We began with a nanobody of 126 residues, modelled against a bacterial target listed as "Pathogenicity locus", of which our sequence may be a single domain. Nothing here was measured: both the structures and the effects on binding were computed.

The target: MYHKDFQRIPGVGKSIARDLWDLGYRSTSDLRCQDPEDMYARLCLIRGGRLDRCLLYVFRCAVYFASETAHDPDLLKWWNWKD

The starting design: QVQLQESGGGLVQAGGSLRLSCAASGGTRSPGTMAWFRQAPGKAREFAAGINLVYGKTDYEDSVKGRFTISRDNAKNTMYLQMNSLKPEDTAVYYCAATEDFGRLSGLPEEDYDYWGKGTQVTVSS

The predicted pose of the binder on its target:
């Protein structure tokens, strides 16, 4: 099921898995080479307002997670993607 | 697999205090959100208090604001609910819940929590 696959991503539970589904993604591999800023902006449009900025940090971590086969443990901490 | 164990429930007089504990074991890949839900007799289970485990942001259901305080001890992997000025209507089974999703704190519905404790009874009598 789509929510279980997305939930392998650090910081992604059922709520954010639903967000990824609503953005049009169907698996973690669909996040490869995606733009986290675009994902955040599109989700804000879908939800009708601005969302917690930490969601952008989770999206940055998620794209990294999906784009690499080997991961730096520090980069799997989504809060480290804060600007 | 995260496992949650509540403790600290019991019988207390109205106006009294209790401190609930929720010990988390089994490890997590990422800190997320923890919350206390409660289910009063004959009622649906409802959110009482929540905490973001990264930034420590908290939120409370209106009926408990100012009386309940949620906190966490990261070293012990334990979340607490300090309940003061208890009322008979606070009588409920209190459940600890957790998800890796930082979410929208008080906006996370019950079904978005992945891990649940078995609950601890709190009874407030006059």
């Amino acid at each position: 099921m789509y929510h279980k696959d997305f939930q392998r991503i650090p910081g992604v539970g059922k709520s954010i898995a639903r967000d990824l589904w609503d953005l049009g993604y169907r698996s973690t591999s669909d996040l490869r080479c995606q733009d986290p800023e675009d994902m955040y902006a599109r989700l804000c449009l879908i939800r009708g307002g601005r969302l917690d900025r930490c969601l952008l940090y989770v999206f940055r971590c998620a794209v990294y997670f999906a784009s690499e086969t080997a991961h730096d443990p520090d980069l799997l901490k989504w809060w480290n993607w804060k600007d | 697999q995260v496992q949650l164990q509540e403790s600290g429930g019991g019988l207390v007089q109205a106006g009294g205090s209790l401190r609930l504990s929720c010990a988390a074991s089994g490890g997590t890949r990422s800190p997320g959100t923890m919350a206390w839900f409660r289910q009063a007799p004959g009622k649906a289970r409802e959110f009482a208090a929540g905490i973001n485990l990264v930034y420590g942001k908290t939120d409370y259901e209106d009926s408990v604001k100012g009386r309940f305080t949620i906190s966490r001890d990261n070293a012990k992997n334990t979340m607490y609910l300090q309940m003061n000025s208890l009322k008979p209507e606070d009588t409920a089974v209190y459940y600890c819940a957790a998800t890796e999703d930082f979410g929208r704190l008080s906006g996370l519905p019950e079904e978005d929590y992945d891990y649940w404790g078995k609950g601890t009874q709190v009874t407030v009598s006059s």

Residues are numbered sequentially along each chain, not by an antibody scheme. The nanobody's CDR3 sat where a target loop ran into a helix, with its Asp101 against the backbone of target Gly13, Ser15 and Ile16. Around that spot, binder Arg104, Asp112 and Asp114 paired with opposite charges on the helix, while binder Phe102 lay on a largely hydrophobic patch. CDR1 and CDR2 met the target's Trp78 and Trp79, and CDR1 also reached its Gln7 and Arg8. A script chose the swaps, making each variant from the best design so far.

## Variant 1: K57Q

Binder Lys57, in CDR2, had no lasting contact with the target. Swapped into the starting design, K57Q impaired predicted binding. The variant could not be placed on the target with confidence, and the contacts did not explain why.

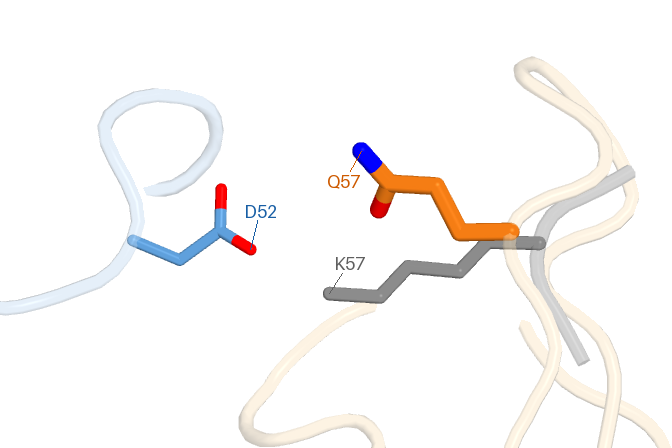
K57Q near target Asp52, with the old side chain in gray, the new one in orange and the target in blue. Only one of the repeated predictions is pictured each time, with dashes for its possible hydrogen bonds; the text goes by what most predictions agree on, which may be fewer bonds.

## Variant 2: V54T, F102Y, D114V

Binder Val54 rested on target Trp78 and Trp79, Phe102 lay against target Ile16, Asp52, Cys54, Leu55, Val58 and Trp78, and Asp114 paired with target Lys14. As a result of these swaps, much predicted affinity was lost. No reliable pose emerged. New hydroxyls on hydrophobic surfaces or the missing charge could each have contributed.

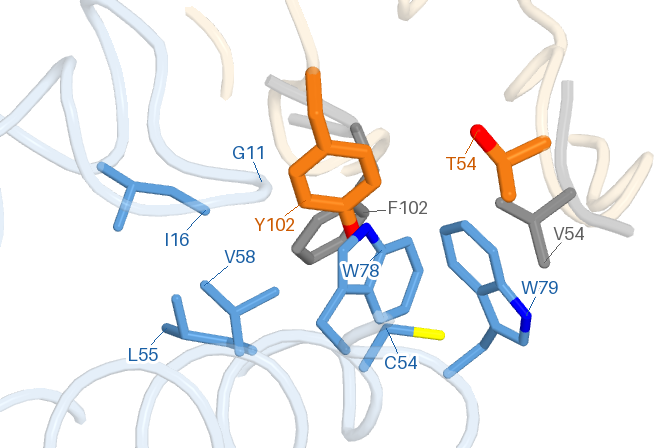
F102Y and V54T among target Ile16, Leu55, Val58, Trp78 and Trp79.

## Variant 3: D101N

Binder Asp101 hydrogen-bonded to the backbone of target Gly13, Ser15 and Ile16. For D101N, the predicted call was far worse, and the pose became uncertain. Asparagine keeps aspartate's shape but drops its charge. The first turn of a helix exposes backbone NH groups that suit a carboxylate, so the charge probably mattered.

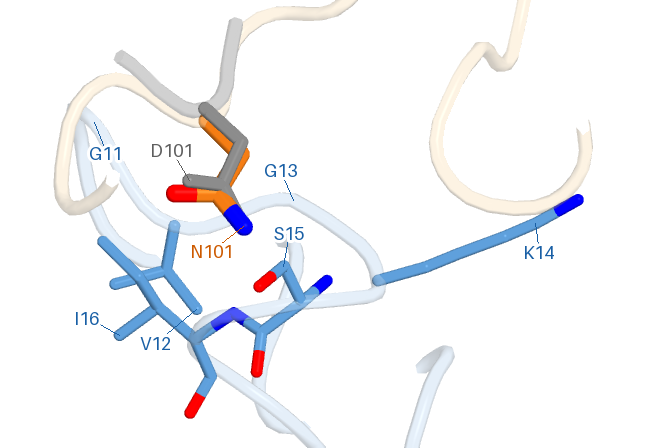
D101N laid onto the earlier pose, beside target Gly11 through Ile16.

## Variant 4: D101E, F102M, Y113W

In the binder, Asp101 held that helix end, Phe102 covered the hydrophobic patch, and Tyr113 only grazed target Lys14. With these swaps, the binder was expected to bind less tightly. Its placement was unresolved. Glutamate kept the charge but may have reached too far, although the other swaps could also have been responsible.

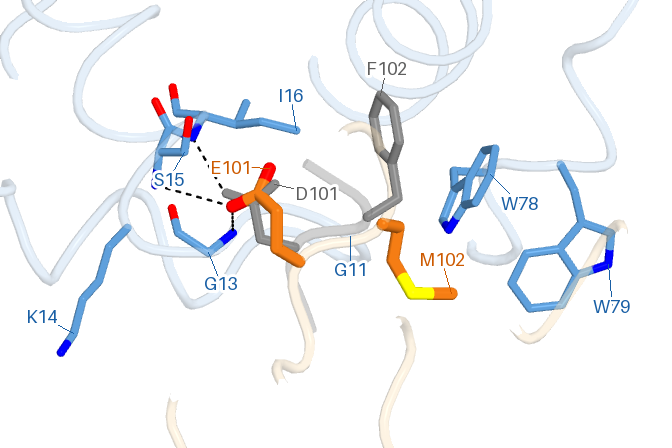
D101E and F102M with target Gly13 through Ile16, Trp78 and Trp79.

## Variant 5: E100T, F102M, D114T

Here we looked at binder Glu100, which brushed target Gln7 and Gly11, along with Phe102 on its patch and Asp114 opposite target Lys14. The prediction was greatly reduced binding, with no dependable pose. Removing two acids, one of them in a salt bridge, may have hurt, but that effect could not be separated from the methionine's.

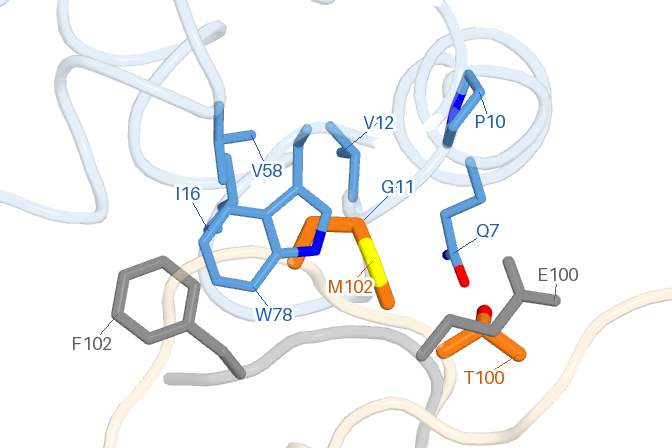
F102M and E100T overlaid on the earlier pose, with target Gln7, Gly11, Ile16 and Trp78.

## Variant 6: D112N

Binder Asp112 leaned on target Lys14 and Ser15 and formed a salt bridge with Arg18. What D112N produced was far weaker predicted binding. New contacts could not be assigned. Since the side chain hardly changed in size, losing the negative charge beside a lysine and an arginine was the likely cause.

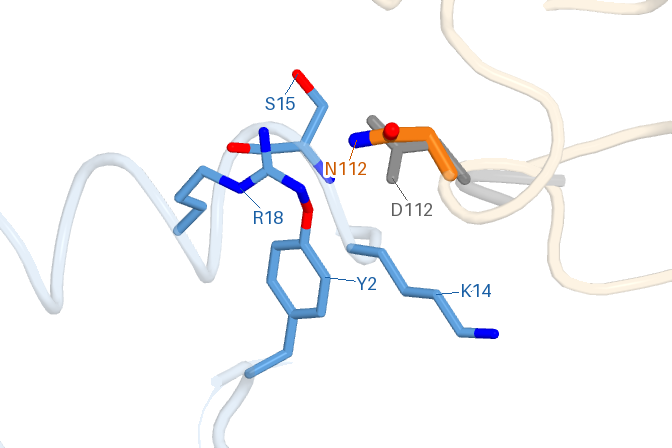
D112N with target Tyr2, Lys14, Ser15 and Arg18.

## Variant 7: D101M

This variant returned to binder Asp101 and its hydrogen bonds to the target backbone. Swapped into the best design so far, D101M severely impaired predicted binding and left no trustworthy pose. Methionine can pack, but presumably could not stand in for a carboxylate at the helix end.

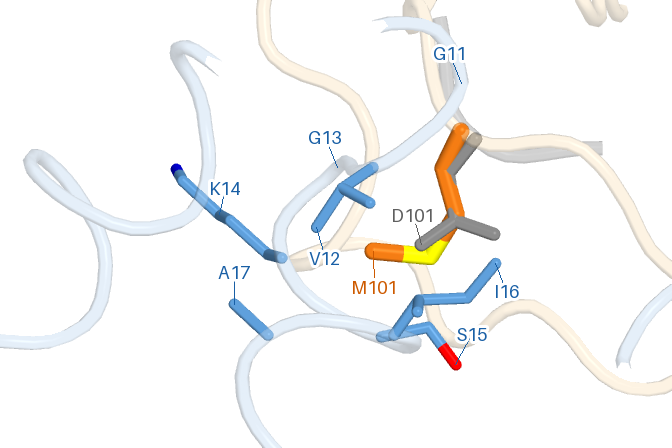
D101M superimposed on the earlier pose, alongside target Gly11 through Ala17.

## Variant 8: S30I, D101N, F102A

Binder Ser30 skimmed target Pro10, Gly11, Trp78 and Trp79, while Asp101 held the helix end and Phe102 the hydrophobic patch. As a result of the three swaps, computed affinity fell steeply. The pose was uncertain. D101N had been very costly alone and could have accounted for this, so we learned little about its companions.

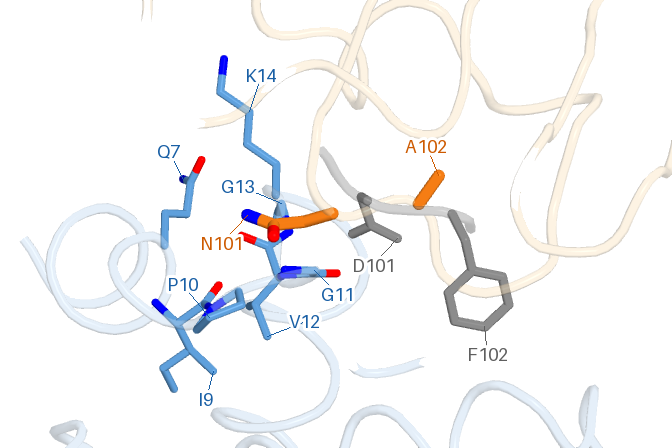
F102A and D101N laid onto the earlier pose, with target Gln7 and Ile9 through Lys14.

## Variant 9: P31S, T99V, R104L

Binder Pro31 lay against target Trp79, and Thr99 just reached target Gly13. Binder Arg104 hydrogen-bonded to target Ser15 and paired with Asp19. The predicted call was far worse, without a settled pose. Leucine could make neither of arginine's polar contacts, and serine offered the tryptophan less hydrophobic surface than proline. Either might have mattered.

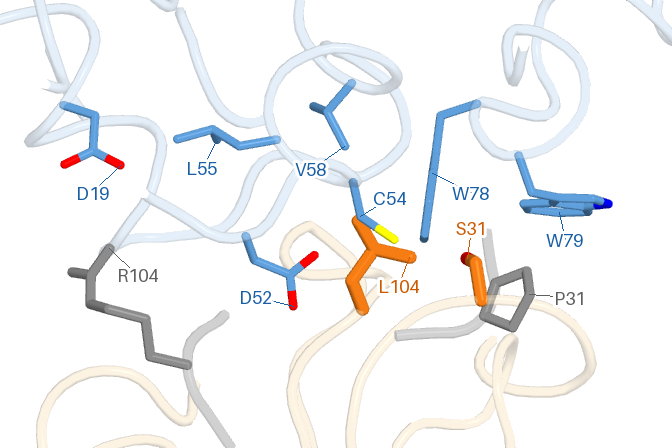
R104L and P31S overlaid on the earlier pose, with target Asp19, Leu55, Trp78 and Trp79.

## Variant 10: R29W

Binder Arg29, in CDR1, hydrogen-bonded to the backbone of target Gln7 and Arg8 and lay along Arg8. With R29W, the binder was expected to bind less tightly. It could not be positioned reliably. Arginine is flexible and can donate hydrogen bonds to several carbonyls at once, which a rigid indole probably could not match.

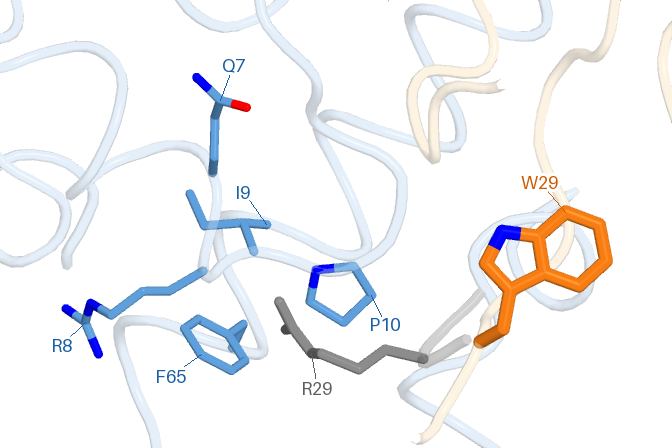
R29W superimposed on the earlier pose, near target Gln7 through Pro10 and Phe65.

## Variant 11: S30H, V54K, D112E

Next we looked at binder Ser30, at the fringe of the target's tryptophans, Val54, directly against them, and Asp112, paired with target Arg18. The prediction was sharply reduced binding, and the geometry was unclear. A charged lysine may have suited the rings poorly, or the longer acid may have misaligned the salt bridge. No swap was isolated.

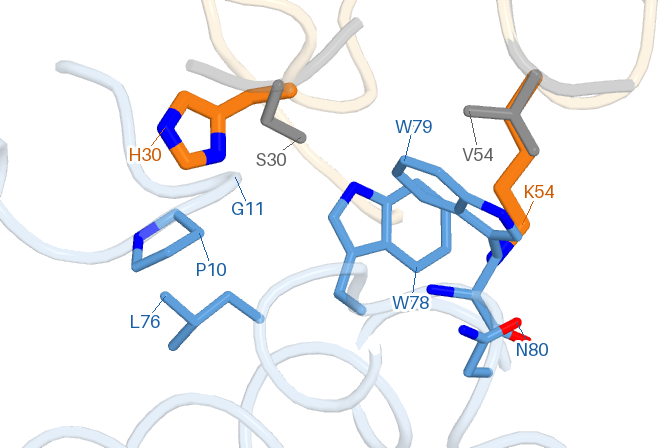
V54K and S30H laid onto the earlier pose, with target Pro10, Leu76, Trp78 and Trp79.

## Variant 12: R29F, G32N, R104Y

Binder Arg29 held the backbone of target Gln7 and Arg8, Gly32 had no regular partner, and Arg104 engaged target Ser15 and Asp19. What these swaps produced was far weaker modelled binding, with no convincing pose. Trading both arginines for aromatic rings plausibly cost their polar contacts, and replacing glycine may have strained CDR1. The starting design remained the best design so far.

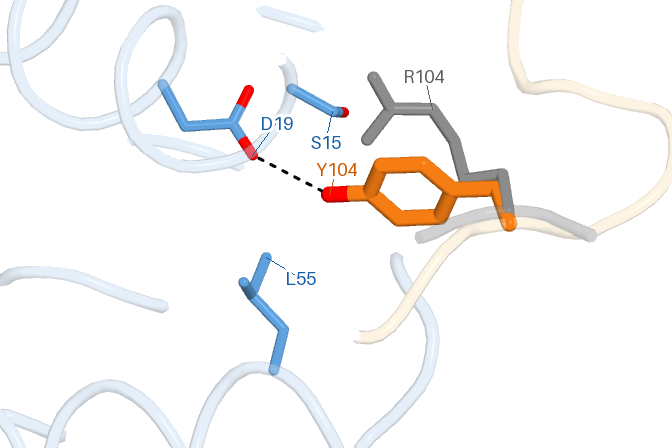
R104Y with target Ser15, Asp19 and Leu55.

## Variant 13: F102A

The ring of binder Phe102 touched target Ile16, Asp52, Cys54, Leu55, Val58 and Trp78. Swapped in alone, F102A boosted predicted binding and was carried forward.

Ala102 still touched target Trp78, and its backbone now hydrogen-bonded to that of target Gly11. Binder Pro31 gained a backbone hydrogen bond to target Trp78, although Arg104 ended up near the like-charged target Arg47. Perhaps the bulky ring had kept the loops from settling against the target. A residue with many contacts is not necessarily the best fit, and this swap's benefit had been hidden when it came with S30I and D101N.

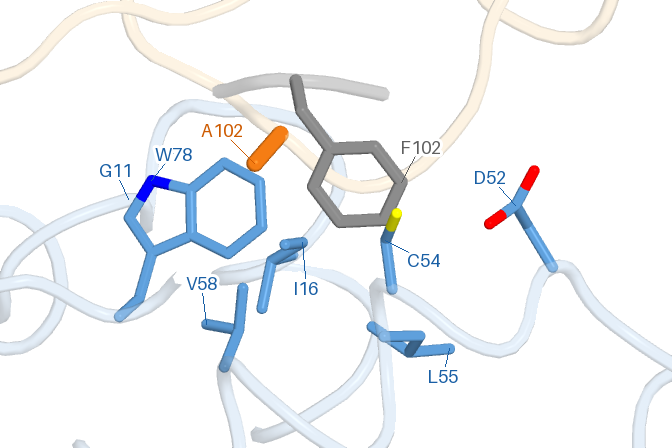
F102A among target Gly11, Ile16, Leu55, Val58 and Trp78.

## Variant 14: R104K

Binder Arg104 now bonded to target Ser15 and Asp19 with target Arg47 close by. As a result of R104K, predicted affinity was lost. Lys104 kept both the hydrogen bond and the salt bridge and rested against Ser15, while binder Asp101 gained a bond to the backbone of target Lys14. These contacts did not explain the loss, which suggested that positive charge alone was not enough here.

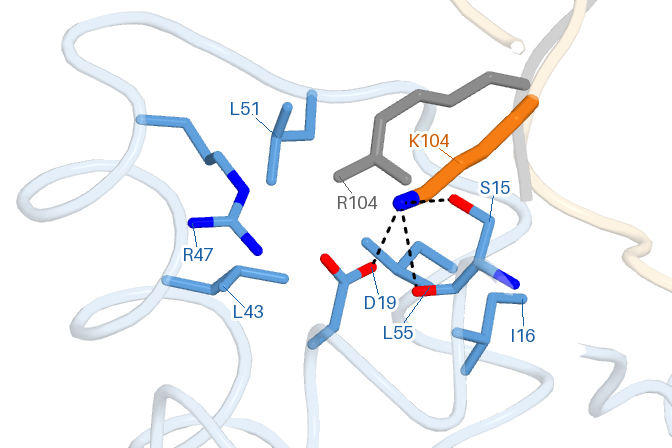
R104K with target Ser15, Ile16, Asp19 and Arg47.

## Variant 15: Y55S

Binder Tyr55, in CDR2, lay against target Cys54 and Trp78. For Y55S, the predicted call was worse. Ser55 scarcely reached Cys54, and binder Arg29 lost its hold on target Gln7 and Arg8. The ring probably supplied local packing and helped steady the nanobody's orientation as well.

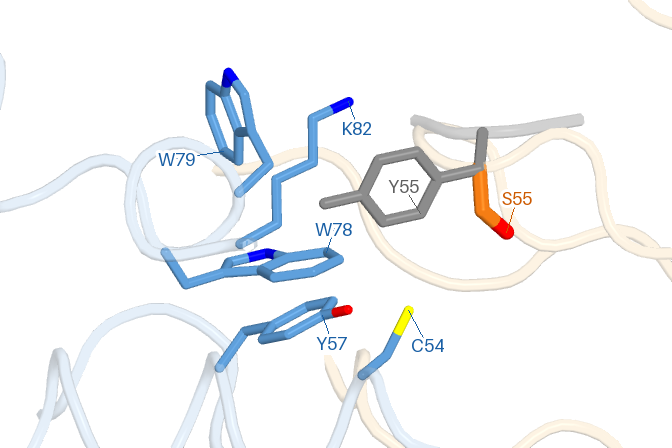
Y55S facing target Cys54, Tyr57, Trp78, Trp79 and Lys82.

## Variant 16: S30Y, Y55F, K57Q

In the design carrying F102A, binder Ser30 hydrogen-bonded to target Trp78, Tyr55 touched target Cys54 and Trp78, and Lys57 had a salt bridge with target Asp52. With these swaps, the binder was expected to bind more tightly, and all three joined the best design so far.

Tyr30 settled against target Pro10, Leu76 and Trp79. Phe55 kept the tyrosine's partners and added target Tyr57, Trp79 and Lys82. Gln57 only brushed target Asp52 and Cys54, and binder Arg29 stopped packing against target Arg8. Broader aromatic packing likely outweighed those losses, though no single swap could take the credit. K57Q alone had hurt in the starting design, so it may simply have been carried along.

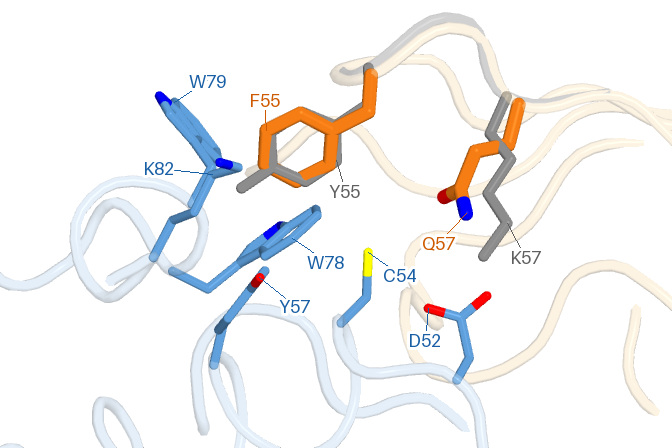
Y55F and K57Q with target Asp52, Cys54, Tyr57, Trp78, Trp79 and Lys82.

## Variant 17: L108I

We then looked at binder Leu108, in CDR3, which made only glancing contact with target Ser15. The prediction for L108I was enhanced binding, and the swap was kept.

Ile108 touched Ser15 just as lightly. Elsewhere, binder Asp101 gained a hydrogen bond to the backbone of target Lys14, and Asp112 gained one to Ser15. Binder Arg104 lost its bond to Ser15, and the backbone of binder Glu111 lost its bond to Lys14. Isoleucine branches closer to the backbone and may have nudged the loop, but this exchange of bonds gave no clear explanation.

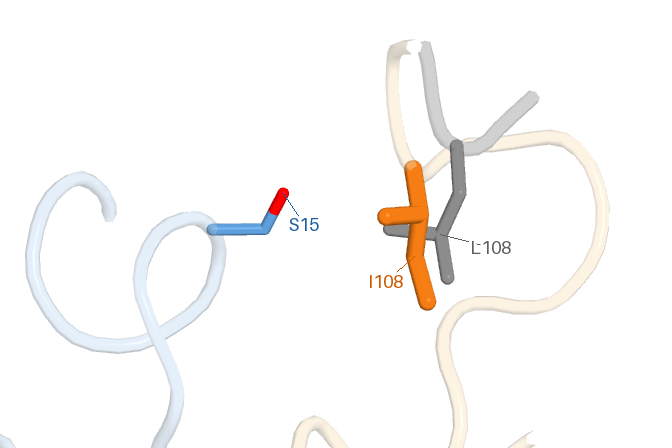
L108I beside target Ser15.

## Variant 18: Y30S, F55Y, Q57K

These swaps restored the starting residues where binder Tyr30 and Phe55 packed around the target's tryptophans and Gln57 grazed target Asp52 and Cys54. What they produced was far weaker predicted binding.

Ser30 only skimmed target Gly11 and Trp79, and Tyr55 held target Cys54, Trp78 and Lys82 but lost Tyr57 and Trp79. Lys57 regained its salt bridge with Asp52, while binder Arg29 lost its bond to the backbone of target Arg8. The salt bridge apparently could not make up for the reduced packing.

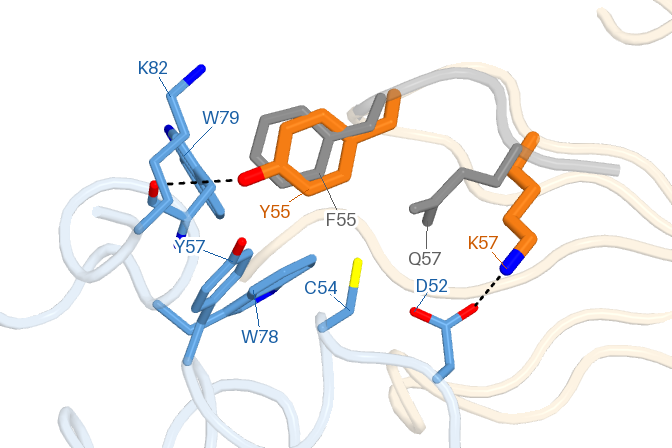
F55Y and Q57K with target Asp52, Cys54, Tyr57, Trp78, Trp79 and Lys82.

## The design and its target

The best design overall was variant 17, carrying S30Y, Y55F, K57Q, F102A and L108I. It was predicted to bind far better than the start, and its interface was modelled with confidence.

Its sequence: QVQLQESGGGLVQAGGSLRLSCAASGGTRYPGTMAWFRQAPGKAREFAAGINLVFGQTDYEDSVKGRFTISRDNAKNTMYLQMNSLKPEDTAVYYCAATEDAGRLSGIPEEDYDYWGKGTQVTVSS

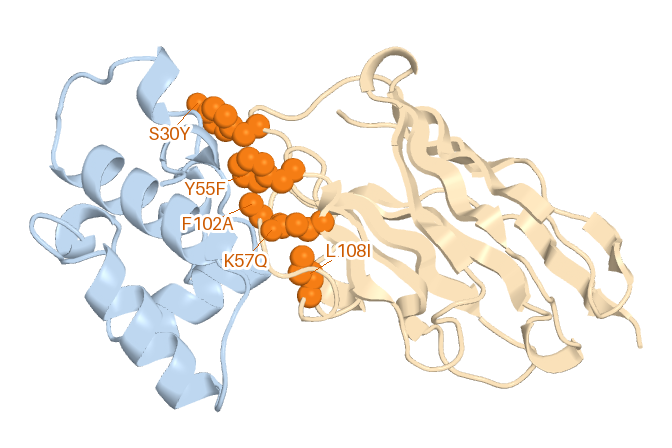
The whole final complex, with the target in pale blue, the binder in pale orange and side chains that differ from the start as orange spheres.

So what did this target want from a binder? Along the target helix beginning at Lys14, the predictions favored specific charged side chains: binder Asp101 at the exposed backbone, Asp112 opposite target Arg18, and Arg104 opposite target Asp19. Binder Asp114 also paired with target Lys14, but was never changed alone. At binder position 29, they preferred arginine to tryptophan for the backbone of target Gln7 and Arg8.

Around target Trp78 and Trp79, they favored aromatic and hydrophobic packing: binder Tyr30 and Phe55, supported as a group with Gln57, alongside the retained Pro31 and Val54. In CDR3, they preferred a small alanine at 102, whose backbone could meet target Gly11, and isoleucine at 108, probably for indirect reasons.

The predictions argued against neutralizing binder Asp101 or Asp112, shrinking the ring at 55 to serine, keeping bulky phenylalanine at 102, or treating lysine as equivalent to arginine at 104. Overall, they favored keeping the charge pairs along the helix while widening the packing around the tryptophans.